The starting design is a 71-residue helical minibinder directed at L-threonylcarbamoyladenylate synthase from Acidipropionibacterium.

Target sequence: MTHYYPVHPVNPQRRALNQVVTILKEGGLIGYPTDSGYAFGARLGNKDALERIRRIRGLDEKHHFTLVMSEFSQVGQYVQMENWVFRAIKAAVPGRYTFILRATRDVPKVMLHPKKHTVGVRVPEHVTCLALMDALGEPIVSSTLILPGRDQPMDDGWQVKEALDNELDAVLDSGDCGTDPTTVIDFSSGEAVITRLGAGDPAPFQ

Starting binder: MRRTLEERLEVGDRVEDILEENPAFRAVVEAGDHRLIRRIIREAVDRYDRAGSSAEGRREVRRFLDELLRQ

Structure prediction before any mutation:
């Protein structure tokens, strides 16, 4: 049975968040809200959880996972970047962006672009998401919760619970959330390249 | 940007304390009425958050829960 944790969208209850943190640390796979829809979440290094995500979404091996964190300063262990890149991103987060950066050895191979050795990173603009990440104290591996045959992320936590009961270990439900895709900015070439225009303002990266 | 994450979590914590001790809320949780659970949490936190003090916030939440028990 999937555990269900309803929380207030902007003043979430810490006891609920701590219960979800415990599940993540025990190797659980969760559903949780972001500023771009609900997402799967698992602790970094949890290969079984990544396989579960691929199975549930009906994904091929081309699917790219992202690292989600509460503060961009947590990223230094996992990615390589020049100082100007760090400053630009830090000034723009939390925000509706996915940043593509070259990974270090601390990022599991299963998450990496097979040729570029890059990983996506985010600091979402979502209070409950940030509170969860802060309570965990480390980045999580994440994938948008788009079920097979759908073209939009799920946007309601109870619907996630109903659709994926017994497939997830927990759902953190902050109610409805936005589903607009992130703006994707790839820094792996040595300059900022906007590869998808989404909800994030691209101006700071022009 | 009015409020820090810690200040937001404090509000959630105070309301959760009140809810967990309340028999009406416990009954709703036991019934599994997820729509009502979500509504109660939303309303209780909103009422606490709008109050001018912690004492007033607790009174507002308790009043809301008393209204919920009225049939």
């Amino acid at each position: 049975m999937t555990h269900y944790y309803p929380v207030h969208p902007v003043n979430p209850q810490r006891r609920a968040l701590n219960q979800v943190v415990t599940i993540l640390k025990e190797g659980g796979l969760i559903g949780y809200p972001t500023d771009s829809g609900y997402a799967f979440g698992a602790r970094l290094g949890n290969k079984d959880a990544l396989e579960r995500i691929r199975r549930i979404r009906g994904l091929d091996e081309k699917h790219h996972f992202t690292l989600v964190m509460s503060e961009f300063s947590q990223v230094g262990q996992y990615v390589q970047m020049e100082n100007w890149v760090f400053r630009a991103i830090k000034a723009a987060v939390p925000g509706r962006y996915t940043f593509i950066l070259r990974a270090t050895r601390d990022v599991p191979k299963v998450m990496l672009h097979p040729k570029k050795h890059t990983v996506g990173v985010r600091v979402p603009e979502h209070v409950t998401c940030l509170a969860l990440m802060d309570a965990l104290g480390e980045p999580i591996v994440s994938s948008t919760l788009i079920l097979p045959g759908r073209d939009q992320p799920m946007d309601d936590g109870w619907q996630v619970k109903e659709a994926l009961d017994n497939e997830l270990d927990a759902v953190l439900d902050s109610g409805d959330c936005g589903t607009d895709p992130t703006t994707v900015i790839d820094f792996s070439s040595g300059e900022a390249v906007i590869t998808r225009l989404g909800a994030g303002d691209p101006a700071p990266f022009q | 940007m009015r409020r820090t994450l810690e200040e937001r979590l404090e509000v959630g914590d105070r309301v959760e304390d009140i809810l967990e001790e309340n028999p009406a809320f416990r009954a709703v949780v036991e019934a599994g009425d997820h729509r009502l659970i979500r509504r109660i949490i939303r309303e209780a936190v909103d009422r606490y958050d709008r109050a001018g003090s912690s004492a007033e916030g607790r009174r507002e939440v308790r009043r809301f829960l008393d209204e919920l028990l009225r049939q």

Binder helix 1 lies along target residues Val10 to Arg15, with acidic side chains facing the target's Arg14 and Arg15. Helix 3 covers target Pro6, His8 and Pro9 and reaches Asp156, Trp158 and Asp173. All structures and effects on binding are computed, and none has been tested experimentally. Each design is compared with the parent, the best sequence up to that point.

## Design 1

E20W/H34L/D46K is expected to hurt badly. Binder position 20 loses its salt bridge to target Arg15, and position 46 its hydrogen bond to target His8. Leu34 packs against target Tyr4 and Trp158 but cannot keep the histidine's hydrogen bond to Trp158. Any of these polar losses may contribute.

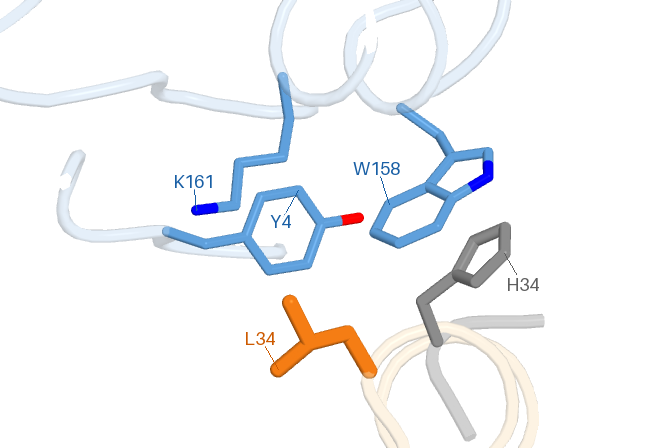
H34L beside target Tyr4, Trp158 and Lys161, with the old side chain gray, the new one orange and target residues blue. In every panel, a dashed line is a polar contact in that particular model; some don't hold up in repeat predictions, and the text doesn't count them.

## Design 2

L5I/E16L/H34R should make little predicted difference, and the parent stays. Ile5 keeps contact with target Ala131, while Leu16 rests on target Gln13 and Arg15. Arg34 packs against target Tyr4 and Trp158, but its positive charge near target Lys161 may offset any gain.

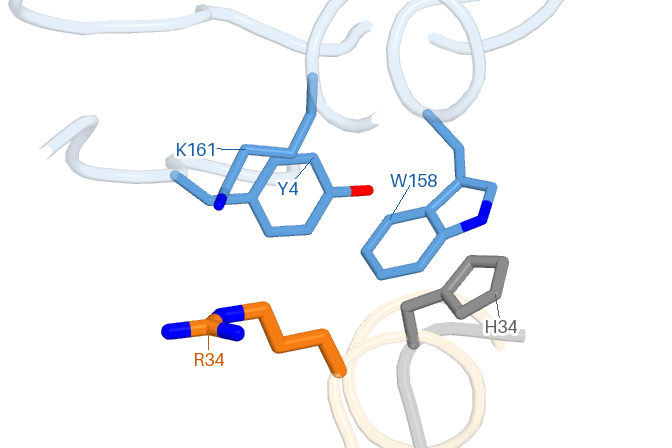
H34R with target Tyr4, Trp158 and Lys161.

## Design 3

E6D/L9F/E20D is expected to be neutral and is not kept. The shorter Asp6 loses the salt bridge to target Arg14, whereas Asp20 still pairs with target Arg15. Phe9 retains the leucine's contacts with target Pro12 and Arg14 and adds Leu17 and Ala131, possibly compensating.

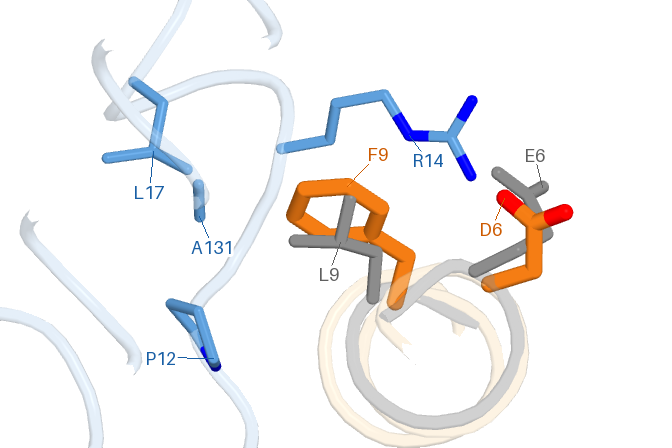
L9F and E6D with target Pro12, Arg14, Leu17 and Ala131.

## Design 4

G12P/R38S/R42S is expected to hurt. The binder shifts, and Ser38 lacks the arginine's salt bridges to target Asp156 and Asp173. Ser42 trades packing on target Pro9 for a hydrogen bond to His8. Pro12 makes no stable contact and may distort binder helix 1, which loses several interactions.

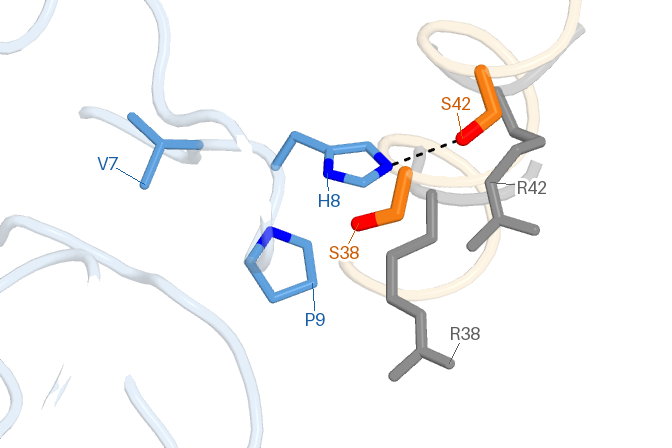
R38S and R42S with target Val7, His8 and Pro9, the old binder overlaid on the new pose.

## Design 5

R8F alone is expected to hurt severely. Binder Arg8 packs against target Val10 and Asn11 and donates a hydrogen bond to the Val10 backbone. Phe8 packs on target Val10 and Val127, and its backbone bonds to Asn11, but its ring cannot replace that donor. The site seems to suit a long, polar-tipped side chain.

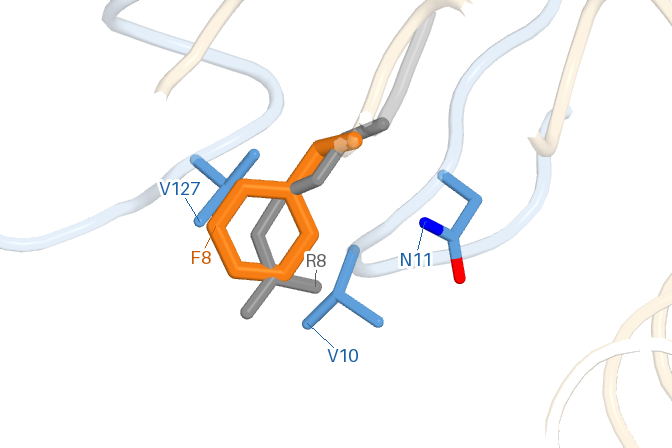
R8F with target Val10, Asn11 and Val127.

## Design 6

R3H/L9M/V45Q is also expected to hurt greatly, with no reliable bound arrangement emerging. Binder Arg3 only grazes the target in the parent, whereas Leu9 packs on target Pro12 and Arg14, and Val45 on target His8 and Asn11. Disturbing these two sites is a plausible but unproven cause.

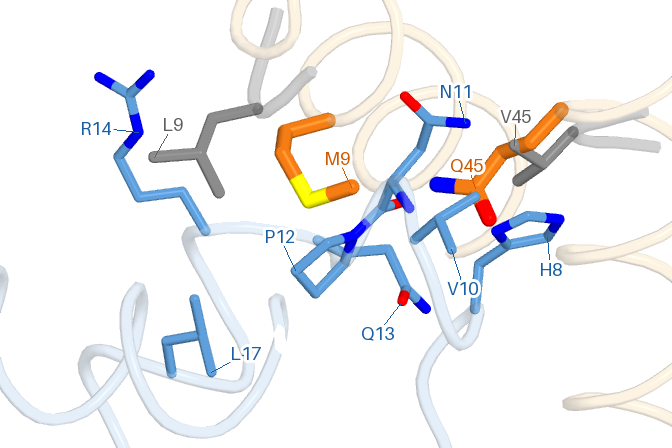
L9M and V45Q overlaid on the parent's pose, with target His8, Val10 to Arg14, and Leu17.

## Design 7

R42V is expected to help, and it becomes the parent. Binder position 42 now packs against target His8 instead of Pro9. Binder Asp13 gains packing on target Arg14, and Glu16 packs on target Arg15 and bonds to its backbone, although binder Arg38 loses its salt bridge to target Asp156. A compact nonpolar side chain may let both helices settle more favorably.

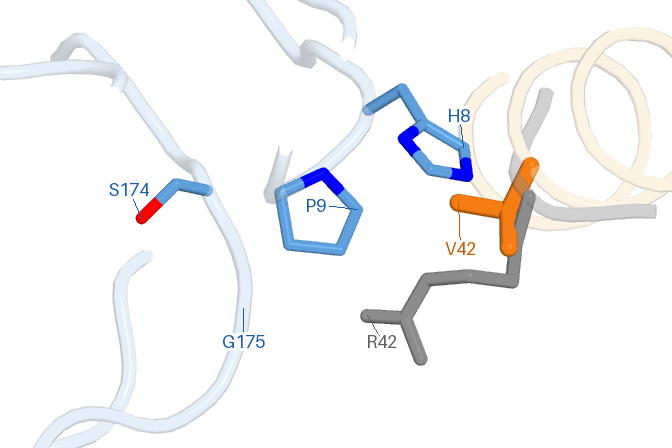
R42V with target His8, Pro9, Ser174 and Gly175.

## Design 8

A large penalty is predicted for L9E/G12N/D13E. Glu9 forms a salt bridge with target Arg14 but leaves Pro12, and Asn12 adds hydrogen bonds to target Asn11. Meanwhile, Glu13 loses all the aspartate's contacts with target Arg14, and binder Leu5 and Glu6 lose theirs nearby. The new polar contacts appear to be poor substitutes.

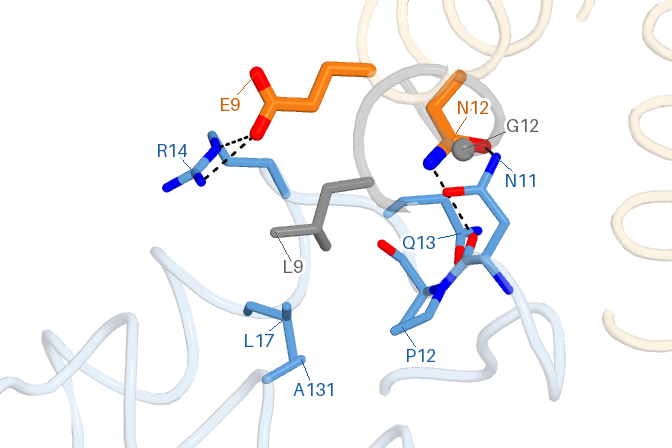
G12N and L9E with target Asn11 to Arg14, Leu17 and Ala131.

## Design 9

R3P/R8N/E10F is expected to hurt considerably. Asn8 abandons target Val10, Asn11 and Val127, and both it and Phe10 form backbone hydrogen bonds with target Tyr4. Pro3 has no lasting contact. Binder Glu6 and Leu9 also release target Arg14, suggesting that helix 1 has left its original seat.

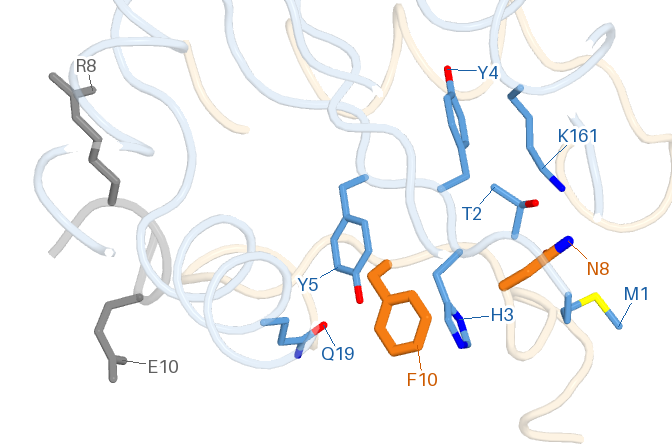
R8N and E10F with target Met1 to Tyr5, Gln19 and Lys161, the old binder overlaid on the new pose.

## Design 10

E16H/V45M/D49S leaves predicted binding about the same and is not adopted. His16 gives up the glutamate's contacts with target Arg15 but hydrogen-bonds to Gln13. Met45 covers target His8 and Asn11 as valine does, and Ser49 replaces a residue with only marginal contact.

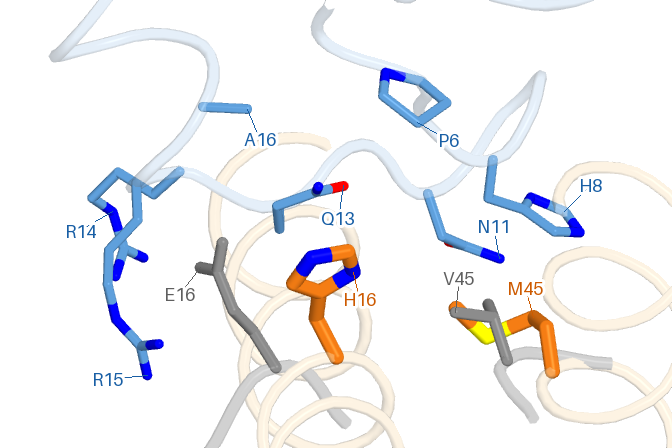
E16H and V45M with target Pro6, His8, Asn11 and Gln13 to Ala16.

## Design 11

E6D/E16D/V45Y is expected to hurt. Asp6 again fails to bridge to target Arg14, while Asp16 keeps the salt bridge to target Arg15 but loses the backbone hydrogen bond. Tyr45 adds a hydrogen bond to target Asn11, yet binder Val42 and Asp46 lose target His8, perhaps because the large ring crowds the site.

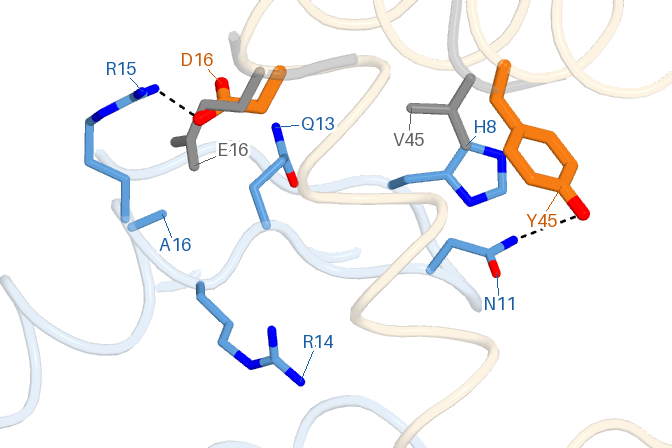
E16D and V45Y with target His8, Asn11 and Gln13 to Ala16.

## Design 12

L5N/G12Y/V42T is expected to hurt heavily, and the binder finds no dependable placement. Two nonpolar residues become polar: Leu5, which packs on target Ala131 and Asp134, and Val42, which packs on target His8. Tyrosine may also be too large where binder Gly12 skims target Asn11 to Gln13.

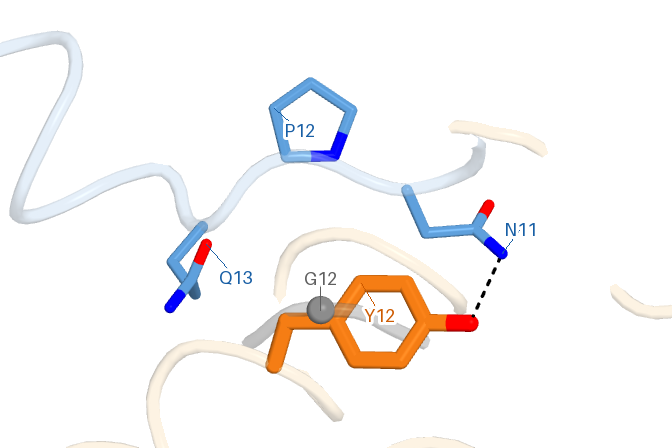
G12Y with target Asn11, Pro12 and Gln13.

## Design 13

No real change is predicted for E60L, which is not kept. Binder position 60 lies on helix 4 and has no persistent target contact as either residue. Binder Arg8 loses its hydrogen bond to target Val10 here, so that bond alone may not explain the R8F penalty.

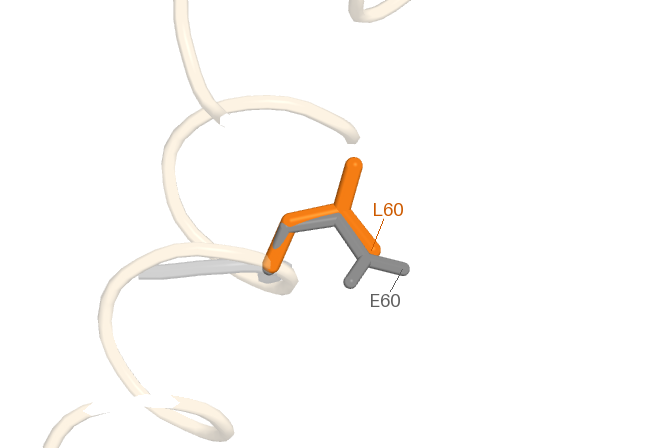
E60L, with no target residue near enough to draw.

## Design 14

E6I/E20H/H34Q is expected to hurt sharply. Ile6 and His20 lose the salt bridges to target Arg14 and Arg15, and Gln34 keeps target Trp158 but not Tyr4. The binder shifts, plausibly because two acids holding helix 1 are removed together.

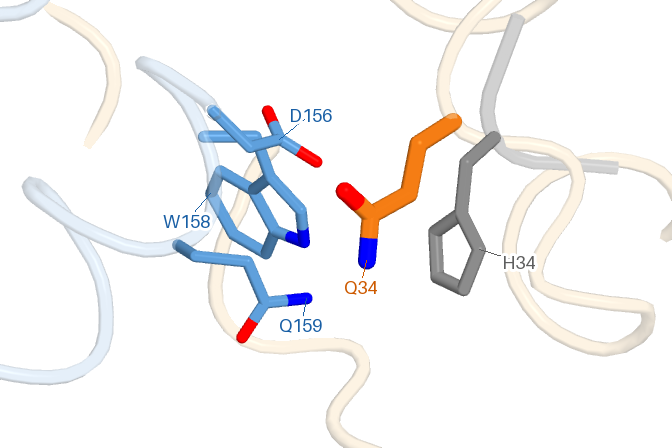
H34Q with target Asp156, Trp158 and Gln159, the old binder overlaid on the new pose.

## Design 15

V11I/E16D/V45T is expected to help and becomes the parent. Ile11 still packs on target Asn11, Asp16 still pairs with target Arg15, and Thr45 still covers target His8 and Asn11. Binder Arg38 regains target Asp156 and binder Ile41 reaches target Val7, while binder Asp17 loses its salt bridge. These modest changes do not clearly explain the gain, and no single replacement can be credited.

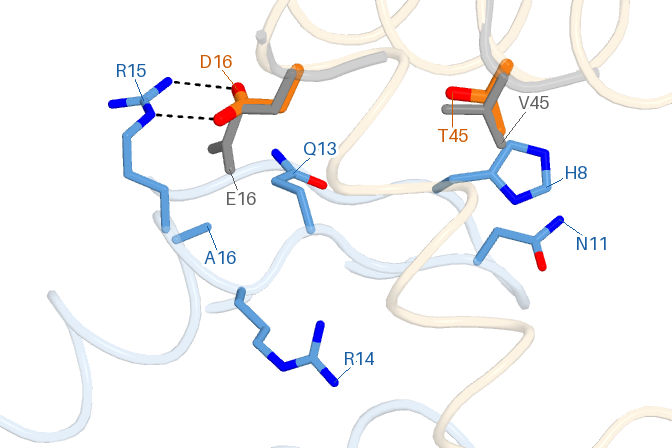
E16D and V45T with target His8, Asn11 and Gln13 to Ala16.

## Design 16

Y48F is expected neither to help nor to hurt, so the parent stands. Neither ring at binder position 48 makes sustained target contact, and removing the hydroxyl costs no interface bond.

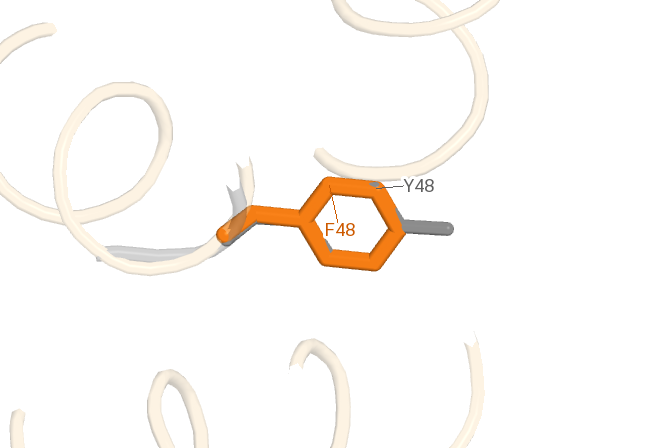
Y48F, with no target residue close enough to show.

## Design 17

E6T/L9N/T45H is expected to hurt substantially. Thr6 loses the salt bridge to target Arg14, Asn9 exchanges packing on target Pro12 for hydrogen bonds, and His45 loses target Asn11. Binder Asp13 and Asp16 also lose their salt bridges, which probably loosens helix 1.

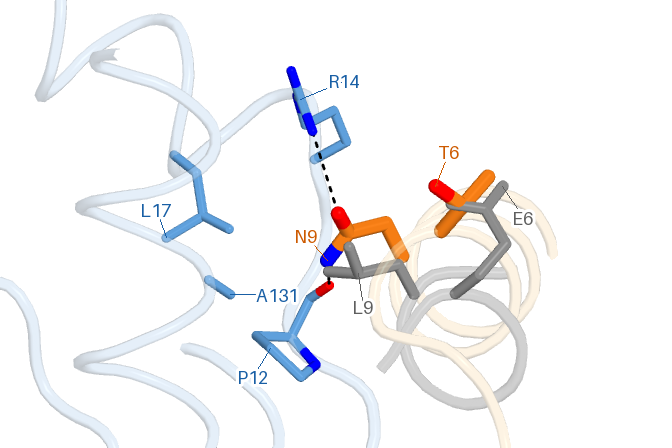
L9N and E6T with target Pro12, Arg14, Leu17 and Ala131.

## What the predictions favor

Design 15 is the best overall. It carries V11I/E16D/R42V/V45T, has a confidently modelled interface and is predicted to bind better than the starting design.

Final binder: MRRTLEERLEIGDRVDDILEENPAFRAVVEAGDHRLIRRIIVEATDRYDRAGSSAEGRREVRRFLDELLRQ

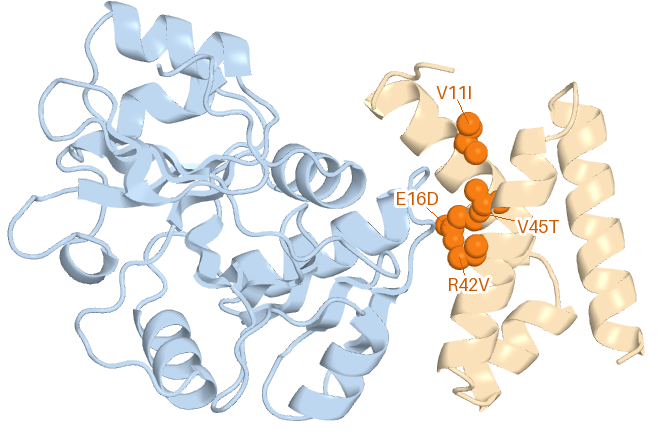
The final complex, with the target pale blue, the binder pale orange and the changed side chains as orange spheres.

On binder helix 1, the predictions favor acids at positions 6, 13 and 20 facing target Arg14 and Arg15, with position 16 more permissive. They also favor arginine at 8 against target Val10, nonpolar residues at 5 and 11, and leucine or phenylalanine at 9 over target Pro12. Position 12 is best left as glycine on present evidence.

On helix 3, the favored arrangement has His34 against target Trp158, Arg38 paired with target Asp156 and Asp173, and Ile41 on target Pro6 and Val7. Around target His8 it has valine at 42, compact threonine at 45 and aspartate at 46. R42V is the only gain traced to one replacement.

The predictions argue against phenylalanine at binder position 8. Less certainly, since these changes come in combination, they disfavor polar residues at 9, rings at 45 and removal of the charges that meet the target's arginines and aspartates.